Researcher: The target is a TlpA family protein disulfide reductase from Eubacteriales.

Target sequence: MAPDFTLEDLDGNKVSLSDYRGKIVFLNFWATWCIYCVQEMPDLESANRKLAEVGDAVIVTVNQMEDRDTVRKFMEDNKLTLPVLMDFTGEVNYIYGAVGIPLTYVIDKDGSVYGRIPGRTNEETILKIAEALRNGNDDTENADDR

Starting minibinder sequence: QLSPLEEVAKAMAEAYGADKYEYYEEEEDDEPALVVRLFKGDEPIEFRIFMGGDEDDPEFFEKLLKFVRHYARKLAQ

The two are predicted to dock like this:
Amino acid sequence: MAPDFTLEDLDGNKVSLSDYRGKIVFLNFWATWCIYCVQEMPDLESANRKLAEVGDAVIVTVNQMEDRDTVRKFMEDNKLTLPVLMDFTGEVNYIYGAVGIPLTYVIDKDGSVYGRIPGRTNEETILKIAEALRNGNDDTENADDR
Amino acid sequence: QLSPLEEVAKAMAEAYGADKYEYYEEEEDDEPALVVRLFKGDEPIEFRIFMGGDEDDPEFFEKLLKFVRHYARKLAQ
């Protein structure tokens, strides 16, 4: 089971990982100073829009120990709309062992960890994983052939 | 003079309380990574760090050091 946590978003609203039960969660750890994190953001943005069209998965980002104003300006300047949770103290980073970033955890609808993507990812990978989990979660007899 | 990569490894070792450390670079999926091994007794703990920036840029390097020190201190607890 992925460790639960509660962080504030950019607007100060409290968000827990457990609030996302029923959805596949791609939990992405990043910082504005991390070039590989920044390079993957357009793909994450595009993927999240497509995931929202289906409605069963979401990308949620966790920012590593930066202040809210820095991150808000970064998101605005880059026209990003991804959810951002603020790990001001680095405690969630520590719990998840995210010493190398970017890092994306893939968390199934029941909160179990399906897997991890260390380093940069892209839209194609995100969408393929979501599709694979979606088919497995449907428990159809045809899922065995994929 | 220590290279930027060795400075990262040393900072982690000091924050963790390691008796010794090893480091080397490797490339995985065309992304360079720093591998750091920290020894506290016989069994090493190994870390893979995707640098994600220019280690010769003082602003980037300061943030990277702060980040790895924080993580290593938490691990030592």
């Amino acid at each position: 089971m992925a460790p639960d946590f509660t962080l504030e978003d950019l607007d100060g609203n409290k968000v827990s990982l457990s609030d996302y039960r029923g959805k596949i969660v791609f939990l992405n750890f990043w910082a504005t100073w991390c070039i590989y994190c920044v390079q993957e953001m357009p793909d994450l943005e595009s993927a999240n829009r497509k995931l929202a069209e289906v409605g069963d998965a979401v990308i949620v980002t966790v920012n590593q120990m930066e202040d809210r104003d820095t991150v808000r300006k970064f998101m605005e300047d880059n026209k990003l709309t991804l959810p951002v949770l603020m790990d001001f103290t680095g405690e969630v980073n520590y719990i998840y062992g995210a010493v190398g970033i970017p890092l994306t955890y893939v968390i199934d609808k029941d909160g179990s960890v399906y897997g991890r993507i260390p380093g940069r990812t892209n839209e194609e990978t995100i969408l393929k994983i979501a599709e694979a989990l979606r088919n497995g979660n449907d428990d159809t007899e045809n899922a065995d052939d994929r | 003079q220590l290279s930027p990569l060795e400075e990262v490894a040393k900072a982690m070792a000091e924050a963790y309380g390691a008796d010794k450390y090893e480091y080397y670079e490797e490339e995985e999926d065309d992304e360079p990574a720093l591998v750091v091994r920290l020894f506290k007794g016989d069994e090493p703990i190994e870390f893979r760090i995707f640098m994600g920036g220019d280690e010769d840029d003082p602003e980037f390097f300061e943030k990277l050091l702060k980040f790895v020190r924080h993580y290593a201190r938490k691990l030592a607890q």

Modeller: Every structure and every effect on binding here is a computed prediction, not a measurement.

Researcher: The first mutant is L75E. In the binder's second helix, L75 rests against target Y94. What happens?

Modeller: Predicted affinity falls, so the starting design remains the reference. The mutant cannot be placed on the target with confidence, which leaves no contacts to explain the loss.

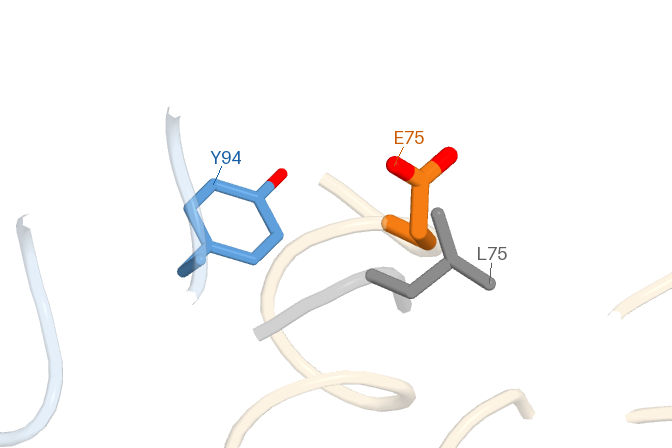
L75E beside target Y94, with the old side chain gray, the new one orange and the target blue. Each close-up shows one of several predicted models, with close polar atoms joined by dashes; the description keeps to bonds found in a majority of the models.

Researcher: What about E31Q, in the binder's second strand? E31 touches target Y36 and R120, forming both a salt bridge with R120 and a hydrogen bond to its backbone.

Modeller: The predicted effect is positive, and this becomes the reference. Glutamine gives up the salt bridge, keeps the other contacts and also reaches target G119. Close fit and hydrogen bonding probably matter more here than charge.

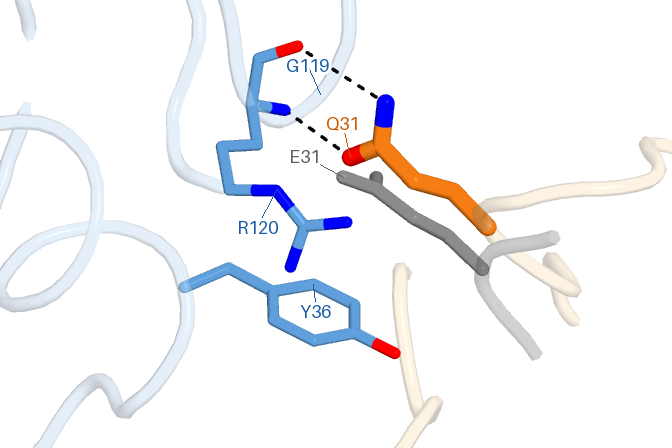
E31Q with target Y36, G119 and R120.

Researcher: How does F47Y/L75Y do? Binder F47, in the third strand, lies against target V99, and L75 against target Y94.

Modeller: The pair is predicted to impair binding, and neither swap is kept. No reliable pose emerges, and the loss cannot be assigned to either tyrosine alone.

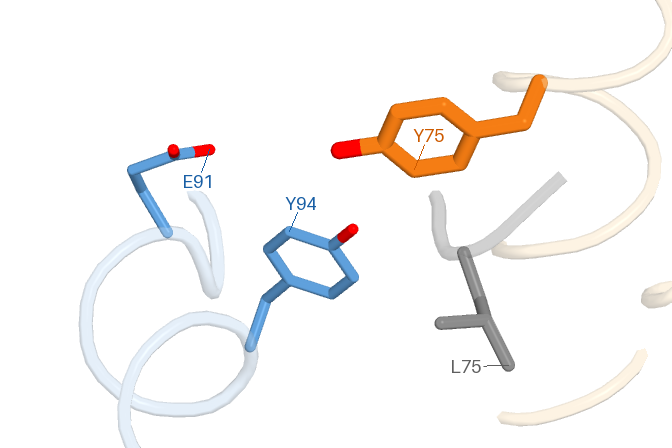
L75Y laid onto the earlier design's pose, with target E91 and Y94.

Researcher: D54W changes a binder loop residue that only grazes target I35. What is the result?

Modeller: Predicted affinity rises, so W54 joins Q31 in the reference. Despite its size, tryptophan also just brushes I35, so the contacts do not explain the gain.

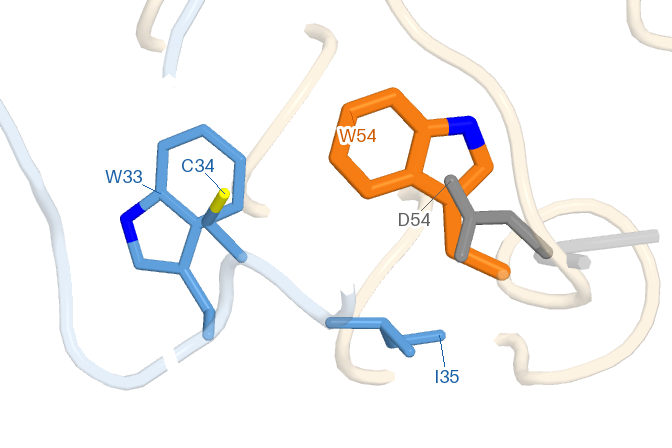
D54W near target W33, C34 and I35.

Researcher: W54D/F60H restores that aspartate near target I35 and replaces binder F60, which leans on target W33 from the second helix. How does it compare?

Modeller: Predicted affinity increases, and both swaps carry forward. D54 now hydrogen bonds to the backbone of target I35, while H60 stays against W33 and bonds to its backbone. This mutant differs from the earlier E31Q reference only by F60H, so histidine accounts for the gain over that design, perhaps by offering a ring that can also hydrogen bond. Whether restoring aspartate helps in itself is unresolved.

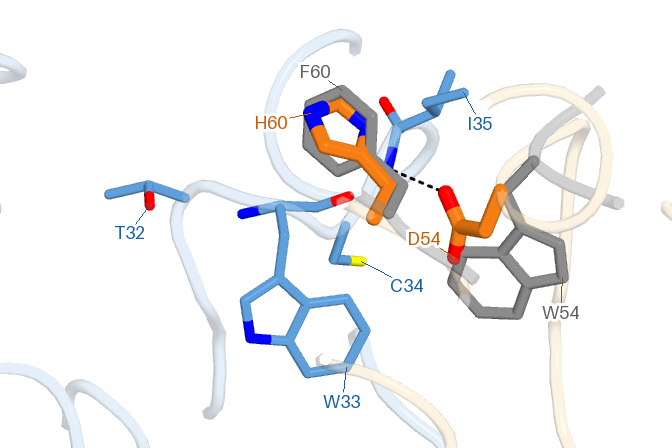
W54D/F60H with target T32, W33, C34 and I35.

Researcher: Y71F removes a hydroxyl from the binder's second helix, where Y71 meets target Y94, G97 and V99. Does it matter?

Modeller: The predicted effect is about neutral, and the reference keeps Y71. Phenylalanine touches the same residues, suggesting that the ring does the work.

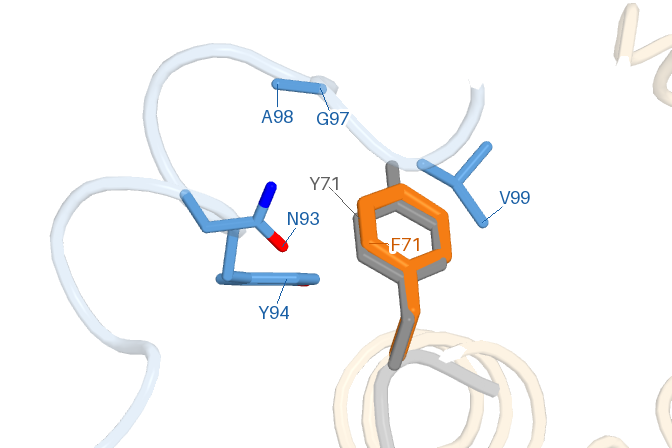
Y71F among target N93, Y94, G97, A98 and V99.

Researcher: And M12Y/L75F? M12, in the binder's first helix, skims target V99, while L75 sits on target Y94.

Modeller: Predicted affinity falls sharply, so the reference stands. There is no trustworthy pose to inspect. The larger rings may crowd the interface or the binder's own fold, but their effects cannot be separated.

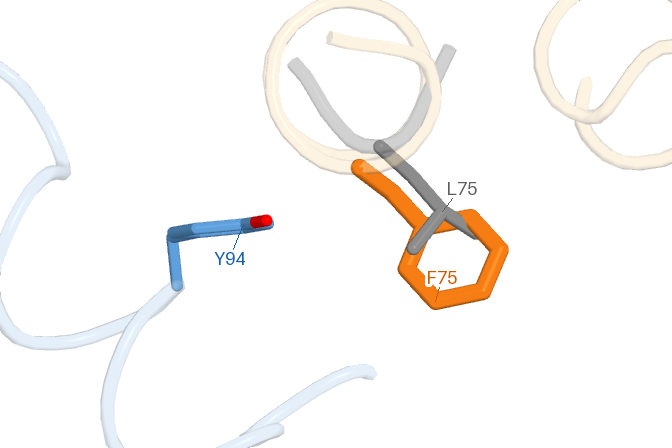
L75F beside target Y94.

Researcher: I49V shortens a side chain in the binder's third strand that presses on target V99. What follows?

Modeller: The predicted effect is negative, and I49 stays. Valine loses V99 and makes only glancing contact with target G100. With one carbon fewer, it seems too short to maintain that hydrophobic contact.

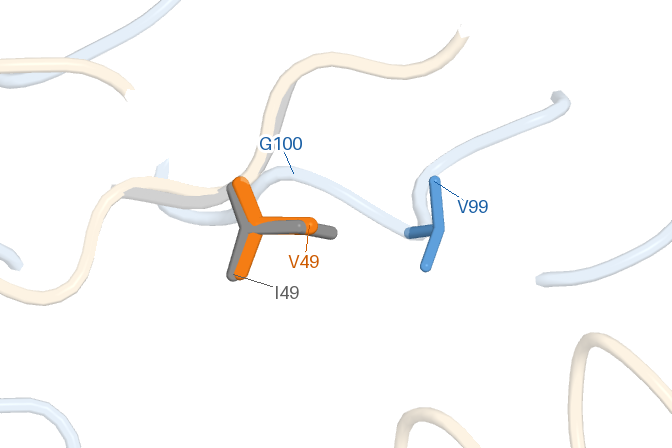
I49V with target V99 and G100.

Researcher: What does I49M do at that same contact with target V99?

Modeller: Predicted affinity decreases steeply, and the swap is dropped. Methionine does reach V99, but binder V68 loses its own contact with that residue. Taken with valine, this suggests that the site favors isoleucine's particular length and branching, beyond hydrophobicity alone.

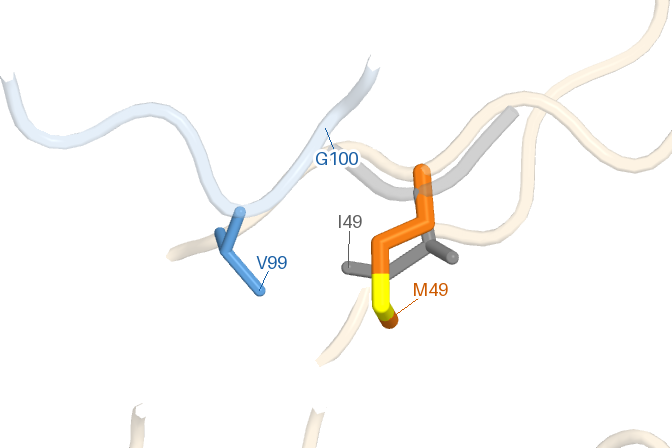
I49M with target V99 and G100.

Researcher: Binder L64, in the second helix, lies against target W33. How does L64E fare?

Modeller: It is predicted to impair binding severely, so L64 is retained. Glutamate still touches W33, and binder F67 gains target M65. However, binder I49 loses target V99, binder F50 loses target Y36, and binder D54 loses its hydrogen bond to target I35. A charge is probably costly to bury against tryptophan, and accommodating it may shift the wider interface.

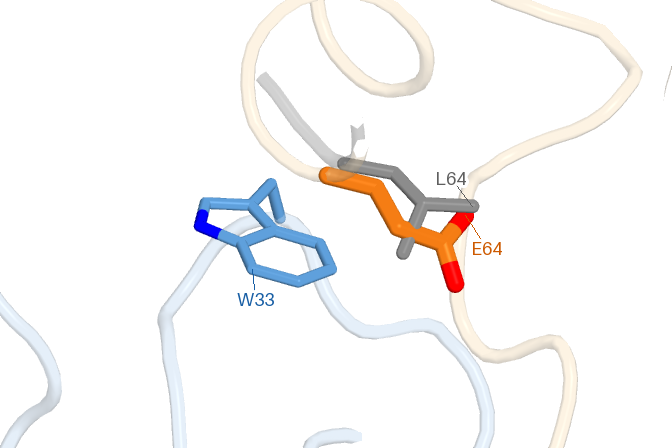
L64E beside target W33.

Researcher: What about P32M? This proline in the binder's second strand makes only faint contact with target Y36.

Modeller: That swap is predicted to improve binding and enters the reference. The backbone of M32 hydrogen bonds to Y36, and the backbone of binder D30 gains a bond to target R120. Proline restricts the chain and lacks an amide hydrogen, so removing it may let this stretch settle against the target.

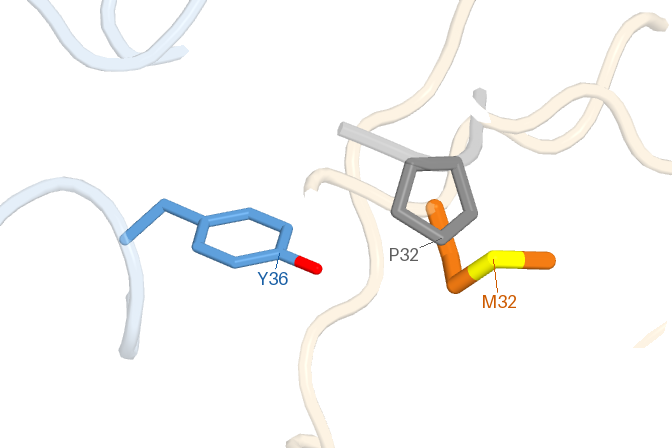
P32M beside target Y36.

Researcher: From the binder's third strand, F50 touches target Y36, G100, I101, P118 and G119. What happens with F50L?

Modeller: Predicted affinity decreases, and F50 remains. Leucine holds on to Y36 alone, and binder D30 loses its bond to target R120. The broad aromatic ring likely spans a surface that leucine cannot cover.

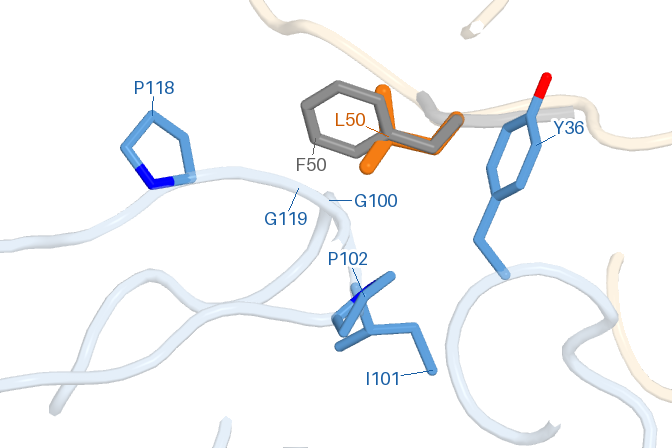
F50L among target Y36, G100, I101, P102, P118 and G119.

Researcher: F47L makes the same exchange where binder F47 meets target V99. How does that go?

Modeller: Predicted affinity is essentially unchanged, so the reference keeps F47. Leucine still contacts V99, and a hydrogen bond appears between the backbones of binder R48 and target G100. This smaller contact apparently does not require a ring.

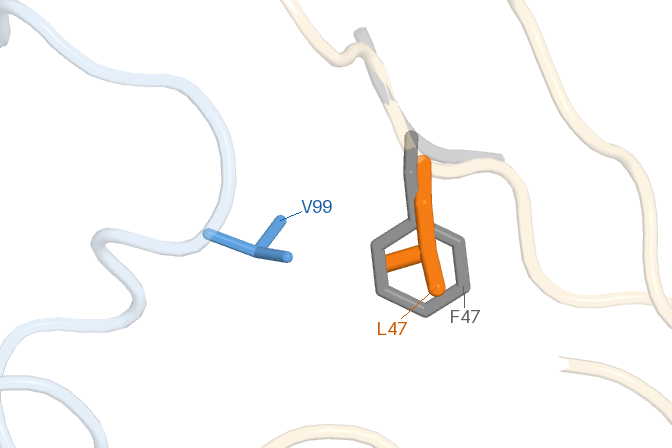
F47L beside target V99.

Researcher: D42N/L75E pairs a swap in a binder loop that has no stable target contact with another change to the leucine on target Y94. What is the outcome?

Modeller: The predicted effect is roughly neutral, and neither swap is adopted. N42 makes no lasting contact either, while E75 lies against Y94 and hydrogen bonds to it. L75E alone lowers predicted affinity in the starting design, so its effect seems to depend on context. The intervening swaps may help accommodate it, though a contribution from D42N cannot be excluded.

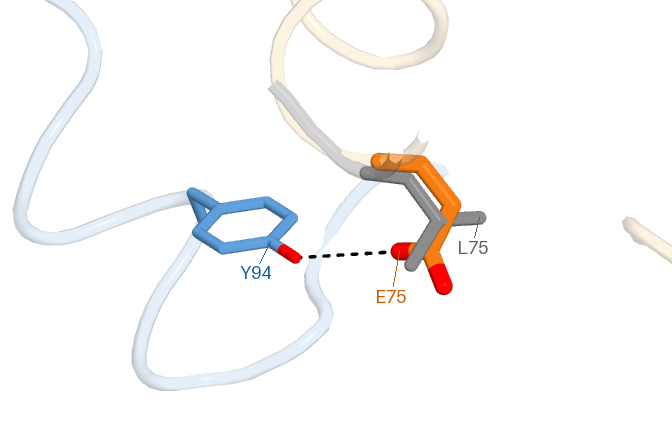
L75E with target Y94.

Researcher: And M32L/K74R? Binder M32 bonds through its backbone to target Y36. K74, in the binder's second helix, forms a salt bridge with target E91 and touches target Y94.

Modeller: Predicted affinity holds about level, leaving the reference as it is. All those interactions persist. That fits a backbone role at position 32, which leucine can also fill, and a charge pairing at 74 that either basic residue can supply.

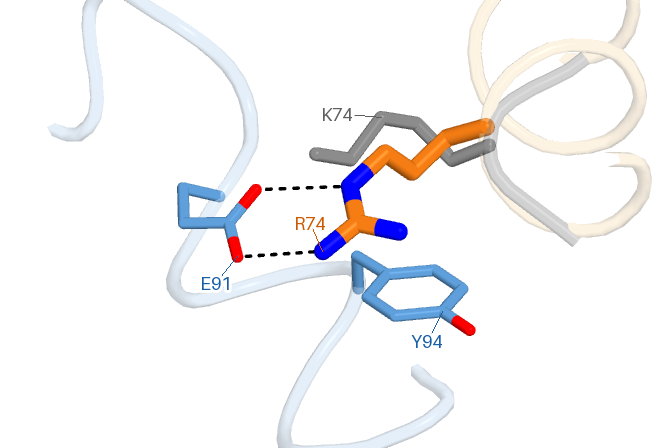
K74R with target E91 and Y94.

Researcher: What does F50P do to the binder ring that spans target Y36, G100, I101, P118 and G119?

Modeller: The predicted effect is strongly negative, and F50 stays. Proline loses P118 and G119, and binder I49 parts from target V99, although binder F67 gains target M65. As with leucine, less surface is covered, and proline may also distort the strand that carries I49.

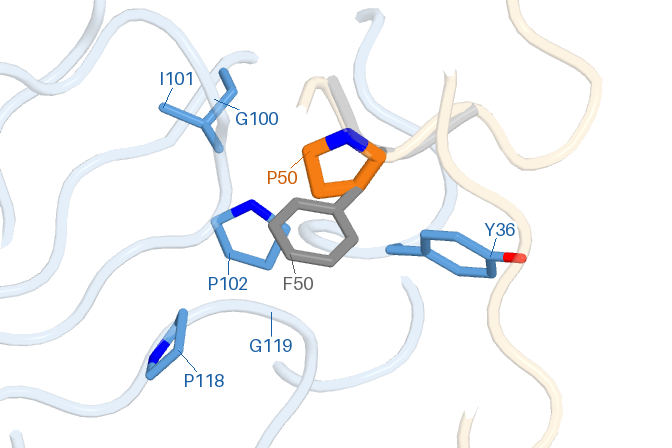
F50P among target Y36, G100, I101, P102, P118 and G119.

Researcher: Which design comes out best overall?

Modeller: The one carrying E31Q/P32M/F60H, with position 54 back at its original aspartate. Its predicted binding is far better than that of the starting design, and its interface is modelled with confidence.

Final sequence: QLSPLEEVAKAMAEAYGADKYEYYEEEEDDQMALVVRLFKGDEPIEFRIFMGGDEDDPEHFEKLLKFVRHYARKLAQ

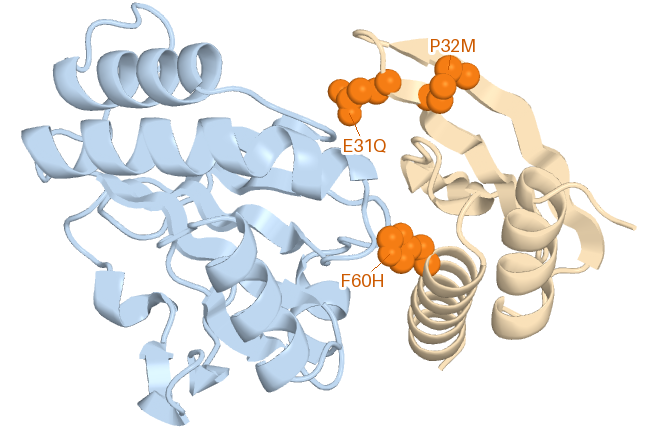
The whole final complex, with the target pale blue, the binder pale orange and the E31Q/P32M/F60H side chains as orange spheres.

Researcher: So what does this target want from a binder?

Modeller: The predictions favor a closely fitted hydrophobic center. That means binder F50 across target Y36, G100, I101, P118 and G119, binder I49 on target V99, and binder L64 on target W33. Binder F67 links the W33 and V99 patches, though no swap tests it. Other binder positions near V99 are more flexible, with phenylalanine or leucine serving at 47 and tyrosine or phenylalanine at 71.

Around that center, they favor polar interactions: glutamine at binder 31 bonding to the backbone of target R120, methionine or leucine at 32 offering its backbone to target Y36, and histidine at 60 beside target W33, although its hydrogen bond is absent from the final model. Binder D54 bonds to the backbone of target I35, and lysine or arginine at 74 pairs with target E91.

They argue against shortening or unbranching binder I49, replacing the ring at 50 with leucine or proline, putting a negative charge at 64, or keeping proline at 32. At binder 75, against target Y94, leucine is the safest predicted choice, since glutamate is tolerated in only one context and aromatic residues appear only in double mutants with lower predicted affinity.